A lone arginine, flanked by an aspartate and a glutamate, interrupts an otherwise acidic patch on our target, an Lrp/AsnC family transcriptional regulator from Paracoccaceae.

Target sequence: MRCVFVQFRCQPGKTYEVANQIYDREVVSELYSTSGEYDLIAKVYIPEDEDVGHWLAEKLFDIPGINRTLTTMTFRAF

Starting antibody Fv: VH: EVQLVESGGDLVKPGGSLKLSCAASRFTFSRASMSWVRQTPDKRLEWVATIYPFGGLTYYPDSVKGRFTISRDNAKNTLYLQMSSLRSEDTAMYYCARTAQSALMYWGQGTSVTVSS VL: DVVMTQTPLSLPVSLGDQASISCRSSQSVLDSNGKNYLHWYLQKPGQSPKVLMYKASNRASGVSDRFSGSGSGTDFTLKISRVEAEDLGVYFCSQSSQYPITFGAGTKLELK

Predicted starting complex, target first:
Amino acid sequence: MRCVFVQFRCQPGKTYEVANQIYDREVVSELYSTSGEYDLIAKVYIPEDEDVGHWLAEKLFDIPGINRTLTTMTFRAF
Amino acid sequence: EVQLVESGGDLVKPGGSLKLSCAASRFTFSRASMSWVRQTPDKRLEWVATIYPFGGLTYYPDSVKGRFTISRDNAKNTLYLQMSSLRSEDTAMYYCARTAQSALMYWGQGTSVTVSS
Amino acid sequence: DVVMTQTPLSLPVSLGDQASISCRSSQSVLDSNGKNYLHWYLQKPGQSPKVLMYKASNRASGVSDRFSGSGSGTDFTLKISRVEAEDLGVYFCSQSSQYPITFGAGTKLELK
């Protein structure tokens, strides 16, 4: 499993609806509301044999109410 | 396996009230969208209510809106359906369900409600 | 409200037959992202309903690959390649594209 962090910028007033849908997809291990440019951050484990961009687009990025995302790949856990 | 166990079904008179419970286990209840669905004596399925984990979001069909209230207690892993102003057409088997992928992915065994004079 | 119409209402079969059940919605259940919010449930005799297929063509966990779902928009089909005794019961389609969530009347799969 590959660990990836995804930040979500939501349409105004839509953060709870997006959070509910993110959990509905059953693909995230942790989800937090955040301050700053983004509204949510998710910790996601992706199968090693999957293309990260395609997997996220299919599993998460079609949720209504998302304005933009930022995906952060990880390399080493400390 | 997800486990959902409904309770509180009873025989009640028209105009009465009843509170159903659904004990949930073997999943993270506080993250789950939960629904009530009923099966009437003619075997048709009717969605009754949905509650989302965040934002206080609840939804009802017109047939029960204003009479039924879905609620949850995340500390007790329990879903509730408070029913009031009960009518004979509310007679059904009431199922607790966990929603995932927008589907009613896991169902309990049901609790029977009969509204009769 | 989106009306869900299932055909046939009763489907008599012999074990080993291929079976096909139709579900039609009065409005499209396809979302703007190309996903169909159409689901199939099976209720075996004396049991609660269980999810069979979600979002038209995805099999739920533990469901045999003898089941397949197809269709888009308003017309959907569930197929069973070889009917087994454990497949007998009532099949319901349901849409979740808009509230209220609605169900078809069911198709009873039963032995001839």

All structures and binding outcomes here are predicted by a model, not measured. Antibody residues carry H: or L: for the heavy or light chain, target residues have no prefix, and numbering is sequential along each chain.

Problem: What does L:N33Y/L:K35Y do in CDR-L1?

Solution: Computed binding goes down. Originally both residues touch D62, the lysine through a salt bridge. Losing that bridge may hurt, but the mutant cannot be placed reliably.

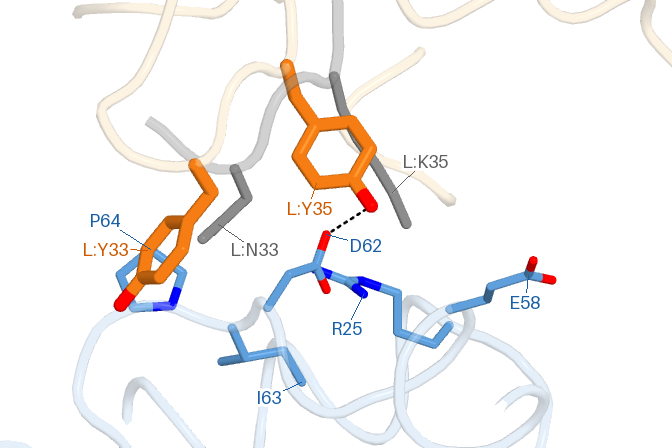
L:N33Y/L:K35Y near R25, E58 and D62, with old side chains gray, new ones orange and target residues blue. Dashes in these pictures mark polar contacts in a single prediction; only those that persist from model to model count as bonds in the text.

Problem: How does H:G55A fare in CDR-H2?

Solution: The calculation disfavors it. Glycine only grazes Y16, and the mutant's pose is uncertain. Perhaps the loop needs glycine's backbone freedom.

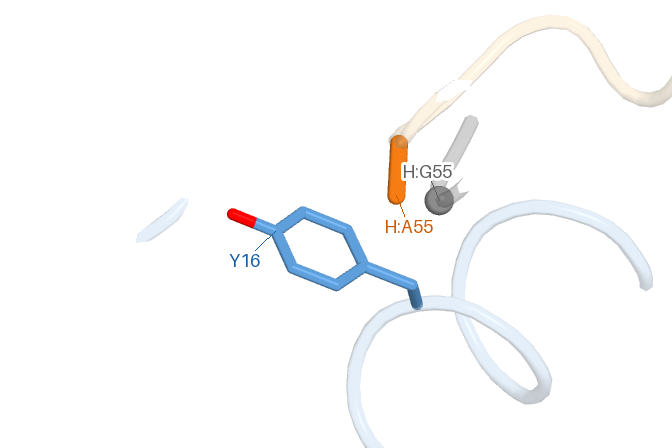
H:G55A beside Y16.

Problem: What about H:L57M/L:N33Y, in CDR-H2 and CDR-L1?

Solution: Computed binding goes up, and this becomes the working design. Where leucine skimmed E17 and N20, flexible methionine rests against Y16 and E17. Tyrosine gives up asparagine's hydrogen bond to the D62 backbone but covers both D62 and P64. Better packing at either position could explain the gain.

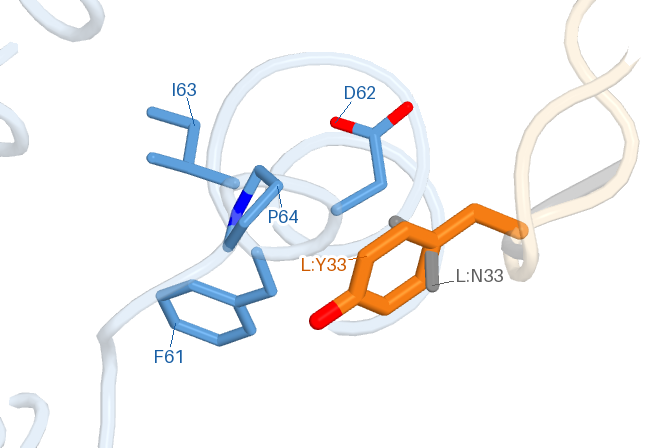
L:N33Y beside D62 and P64.

Problem: What follows from H:S102D in CDR-H3?

Solution: Computed binding falls. The backbone hydrogen bond to D24 survives, but the new carboxylate sits near that acid and probably repels it.

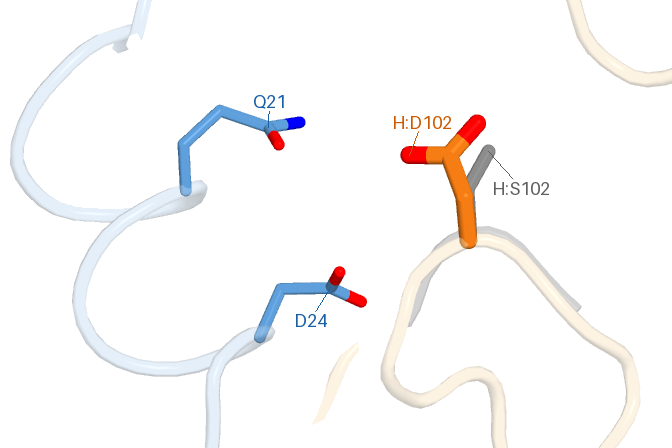
H:S102D with Q21 and D24.

Problem: And H:S102R/L:Y33N?

Solution: This mutant is disfavored by the calculation. Arginine keeps the backbone bond to D24 without forming a salt bridge, while the restored asparagine loses P64. Either swap could be responsible.

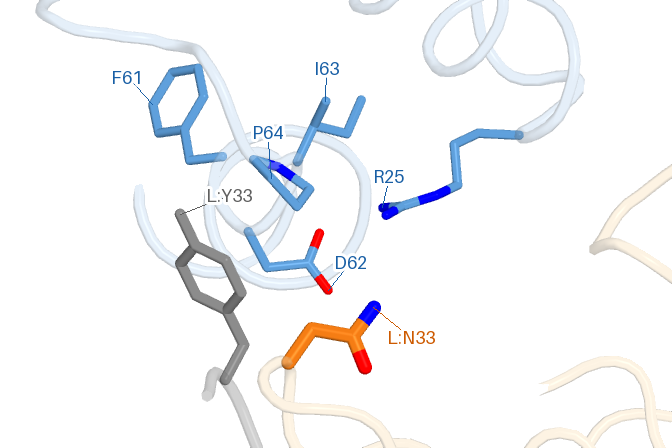
L:Y33N near D62 and P64.

Problem: What does H:R31W/H:F54V/H:S102N do across the heavy-chain loops?

Solution: Computed binding is about level, so the working design stays. Tryptophan adds a hydrogen bond to Y23 and trades one to the S29 backbone for packing. Valine keeps phenylalanine's partners and adds A19, and asparagine bonds to Q21, but H:M57 loses E17. Gains and losses may cancel.

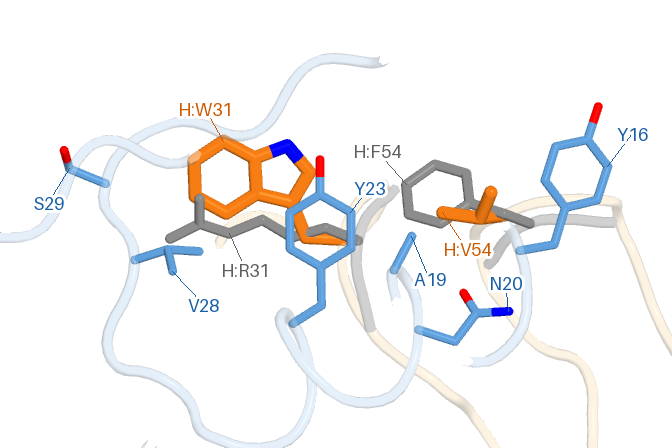
H:R31W/H:F54V with Y16, N20, Y23 and S29.

Problem: Does H:Y52F, in CDR-H2, make a difference?

Solution: The calculation sees little change, and the swap is set aside. Both rings lie against N20, suggesting that the hydroxyl is dispensable.

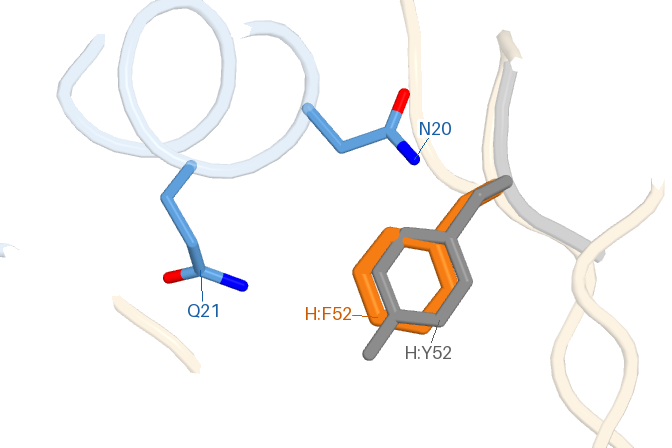
H:Y52F beside N20 and Q21.

Problem: How does H:F54H/H:R98H/L:K35S compare?

Solution: Computed binding drops sharply, and no dependable pose emerges. The swaps replace the phenyl ring against Y16, N20 and Y23, along with the charges that bridge H:R98 to E26 and L:K35 to D62. Any of these losses could matter.

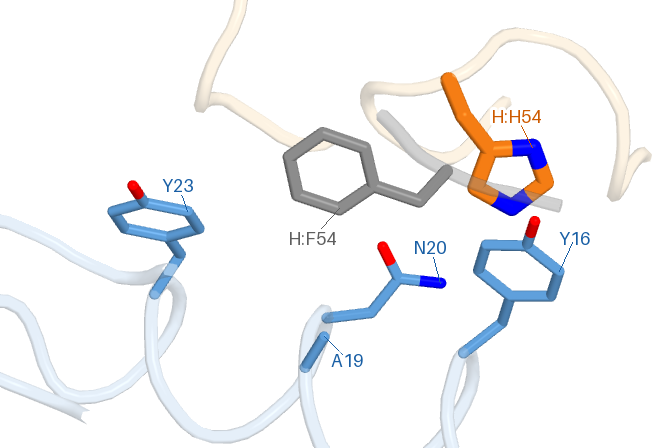
H:F54H, laid onto the earlier design's pose, near Y16, N20 and Y23.

Problem: What happens with H:R31I in CDR-H1?

Solution: The calculation favors it, and it joins the working design. Isoleucine loses arginine's hydrogen bond to the S29 backbone but stays against Y23. A compact hydrophobic side chain may suit that ring better, though no new contact explains the gain.

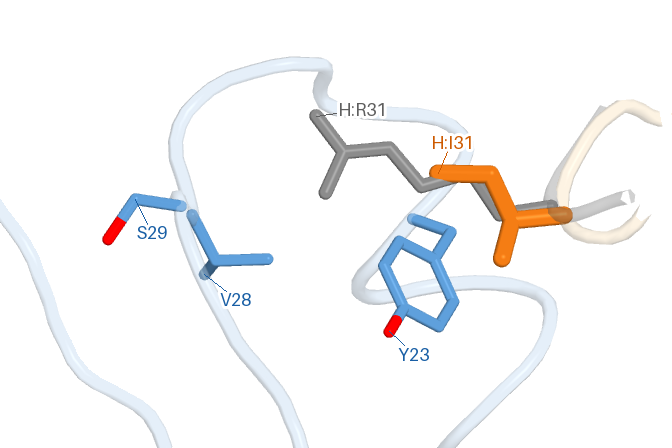
H:R31I with Y23 and S29.

Problem: Where does H:Y52F/H:Q101N/H:Y106Q lead?

Solution: Computed binding rises, and all three swaps carry forward. In CDR-H3, the shorter H:N101 keeps its backbone bonds to D24 and exchanges glutamine's R25 contacts for a hydrogen bond to E26. H:F52 still meets N20, and neither H:Y106 nor H:Q106 holds a lasting target contact. The E26 bond may contribute, but it is not tested alone.

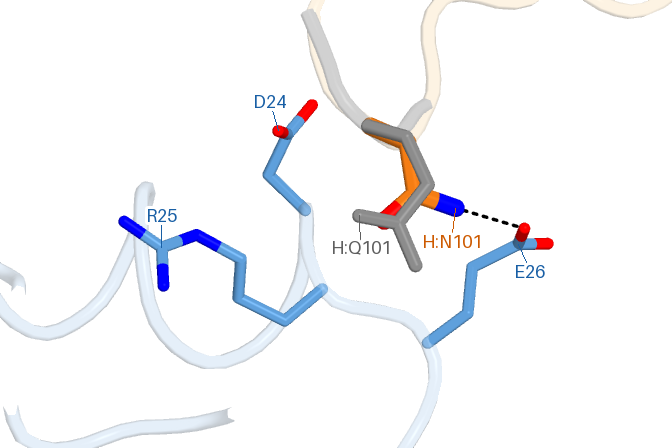
H:Q101N along D24, R25 and E26.

Problem: What comes of H:F52G/H:M57R/L:K55Q?

Solution: It is strongly disfavored by the calculation, with no trustworthy pose. Glycine removes the ring against N20, and arginine puts a charge where methionine met Y16 and E17. These changes may outweigh any relief from removing the CDR-L2 lysine's charge near R25.

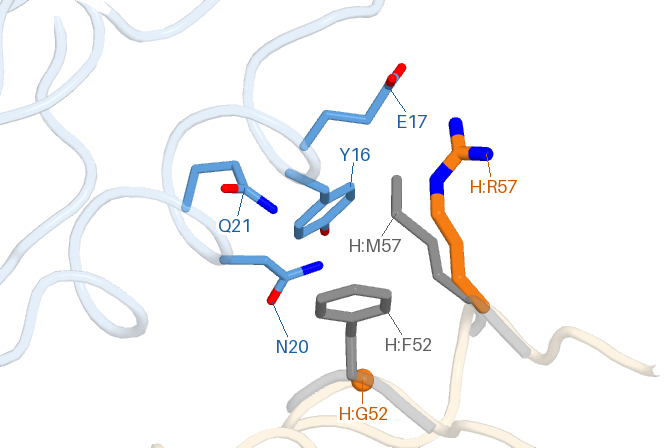
H:F52G/H:M57R, laid onto the earlier design's pose, near Y16, E17 and N20.

Problem: How about H:I31S/H:P53A/H:S102E?

Solution: Computed binding goes far down. Serine still touches Y23, though with less hydrophobic surface, and alanine replaces proline's packing against N20 with a backbone hydrogen bond. Glutamate brings negative charge beside D24, echoing H:S102D, so repulsion is probably part of the cost.

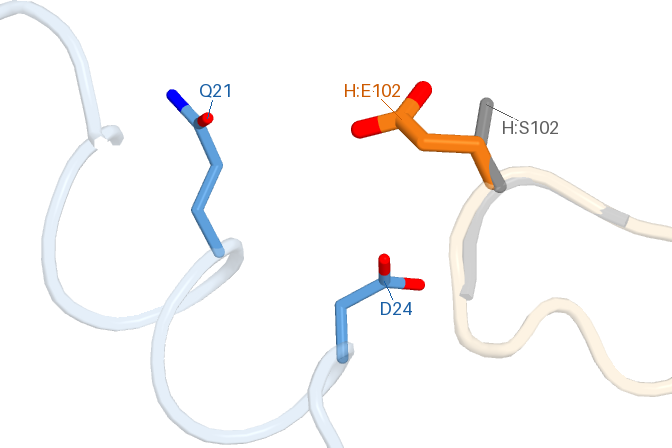
H:S102E with Q21 and D24.

Problem: What is the effect of H:G55E/L:Y37H?

Solution: The calculation disfavors the pair. Glutamate settles against Y16 while H:F54 loses that contact, and histidine gives up tyrosine's faint touch on R25. Together with H:G55A, this hints that the loop prefers glycine.

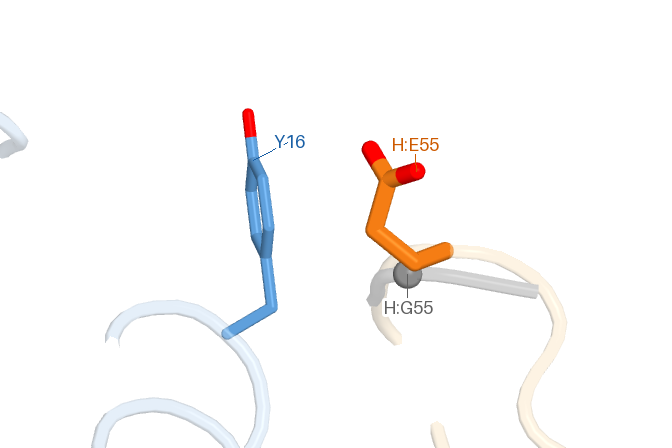
H:G55E beside Y16.

Problem: How does H:M57T/H:M105D/L:K35N fare?

Solution: Computed binding falls steeply. Threonine loses methionine's hold on Y16 and E17, and aspartate brings a previously uninvolved position into likely conflict with E26. Asparagine offers a hydrogen bond to D62 where lysine had salt bridges to both E58 and D62. All three could contribute.

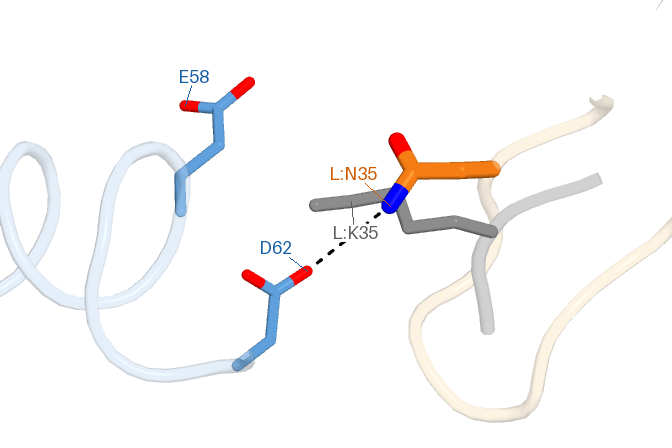
L:K35N with E58 and D62.

Problem: What does H:I31F/L:Y33K/L:K55E do?

Solution: The calculation heavily disfavors it. Phenylalanine still meets Y23, but L:K33 loses P64 and forms no salt bridge with D62. L:E55 does not pair with R25, while L:K35 loses E58 and sits near that arginine. Charges that look complementary on paper need not find each other.

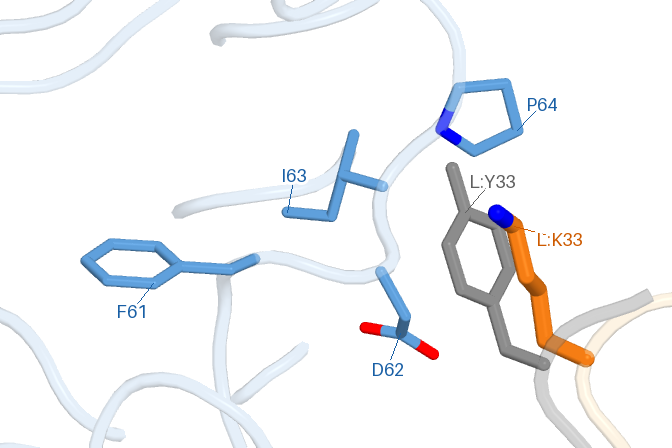
L:Y33K beside D62 and P64.

Problem: What happens with H:F52E/H:M57Y/H:N101S?

Solution: Computed binding goes down by a wide margin. Glutamate still touches N20, but substitutes an acid for a ring on an already acidic surface. Tyrosine keeps E17 without Y16, serine loses the E26 bond, and the salt bridge from L:K35 to E58 disappears. The cost may well be shared.

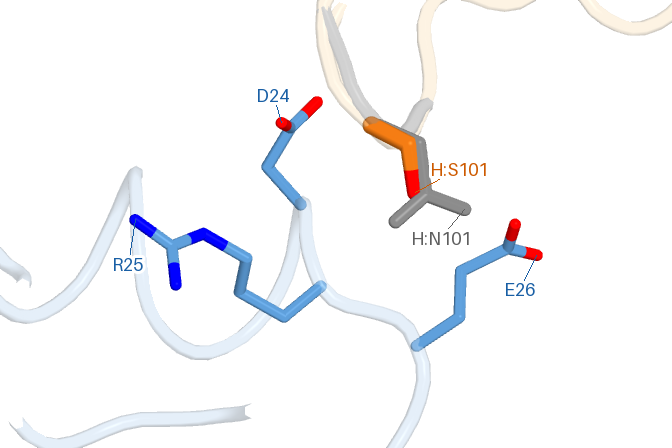
H:N101S along D24, R25 and E26.

The best design overall carries H:R31I/H:Y52F/H:L57M/H:Q101N/H:Y106Q/L:N33Y. Its computed binding is far above the start's, and its interface is confidently predicted.

Final sequence: VH: EVQLVESGGDLVKPGGSLKLSCAASRFTFSIASMSWVRQTPDKRLEWVATIFPFGGMTYYPDSVKGRFTISRDNAKNTLYLQMSSLRSEDTAMYYCARTANSALMQWGQGTSVTVSS VL: DVVMTQTPLSLPVSLGDQASISCRSSQSVLDSYGKNYLHWYLQKPGQSPKVLMYKASNRASGVSDRFSGSGSGTDFTLKISRVEAEDLGVYFCSQSSQYPITFGAGTKLELK

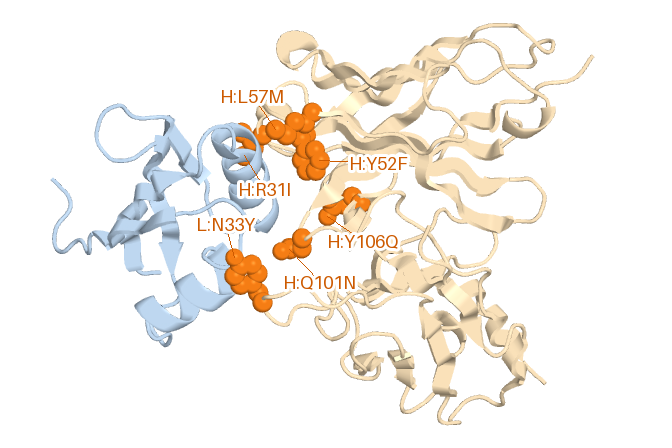
The final complex, with the target pale blue, the binder pale orange and side chains that differ from the start as orange spheres.

So what does this target want? Along the helix bearing Y16, N20 and Y23, the predictions favor hydrophobic packing from H:I31, H:F52, H:P53, H:F54 and H:M57, with H:G55 left as glycine. Tyrosine serves about as well as H:F52.

Around the acids, they favor backbone hydrogen bonds from H:N101 and H:S102 to D24, the H:N101 amide and positive H:R98 at E26, and positive L:K35 at E58 and D62. The L:Y33 ring covers D62 and P64. Many of these preferences rest on combined swaps, so individual shares remain uncertain.

The predictions argue against acidic side chains near D24 or E26, against stripping away packing or existing salt bridges, and against assuming that any added positive charge will suit an acidic site.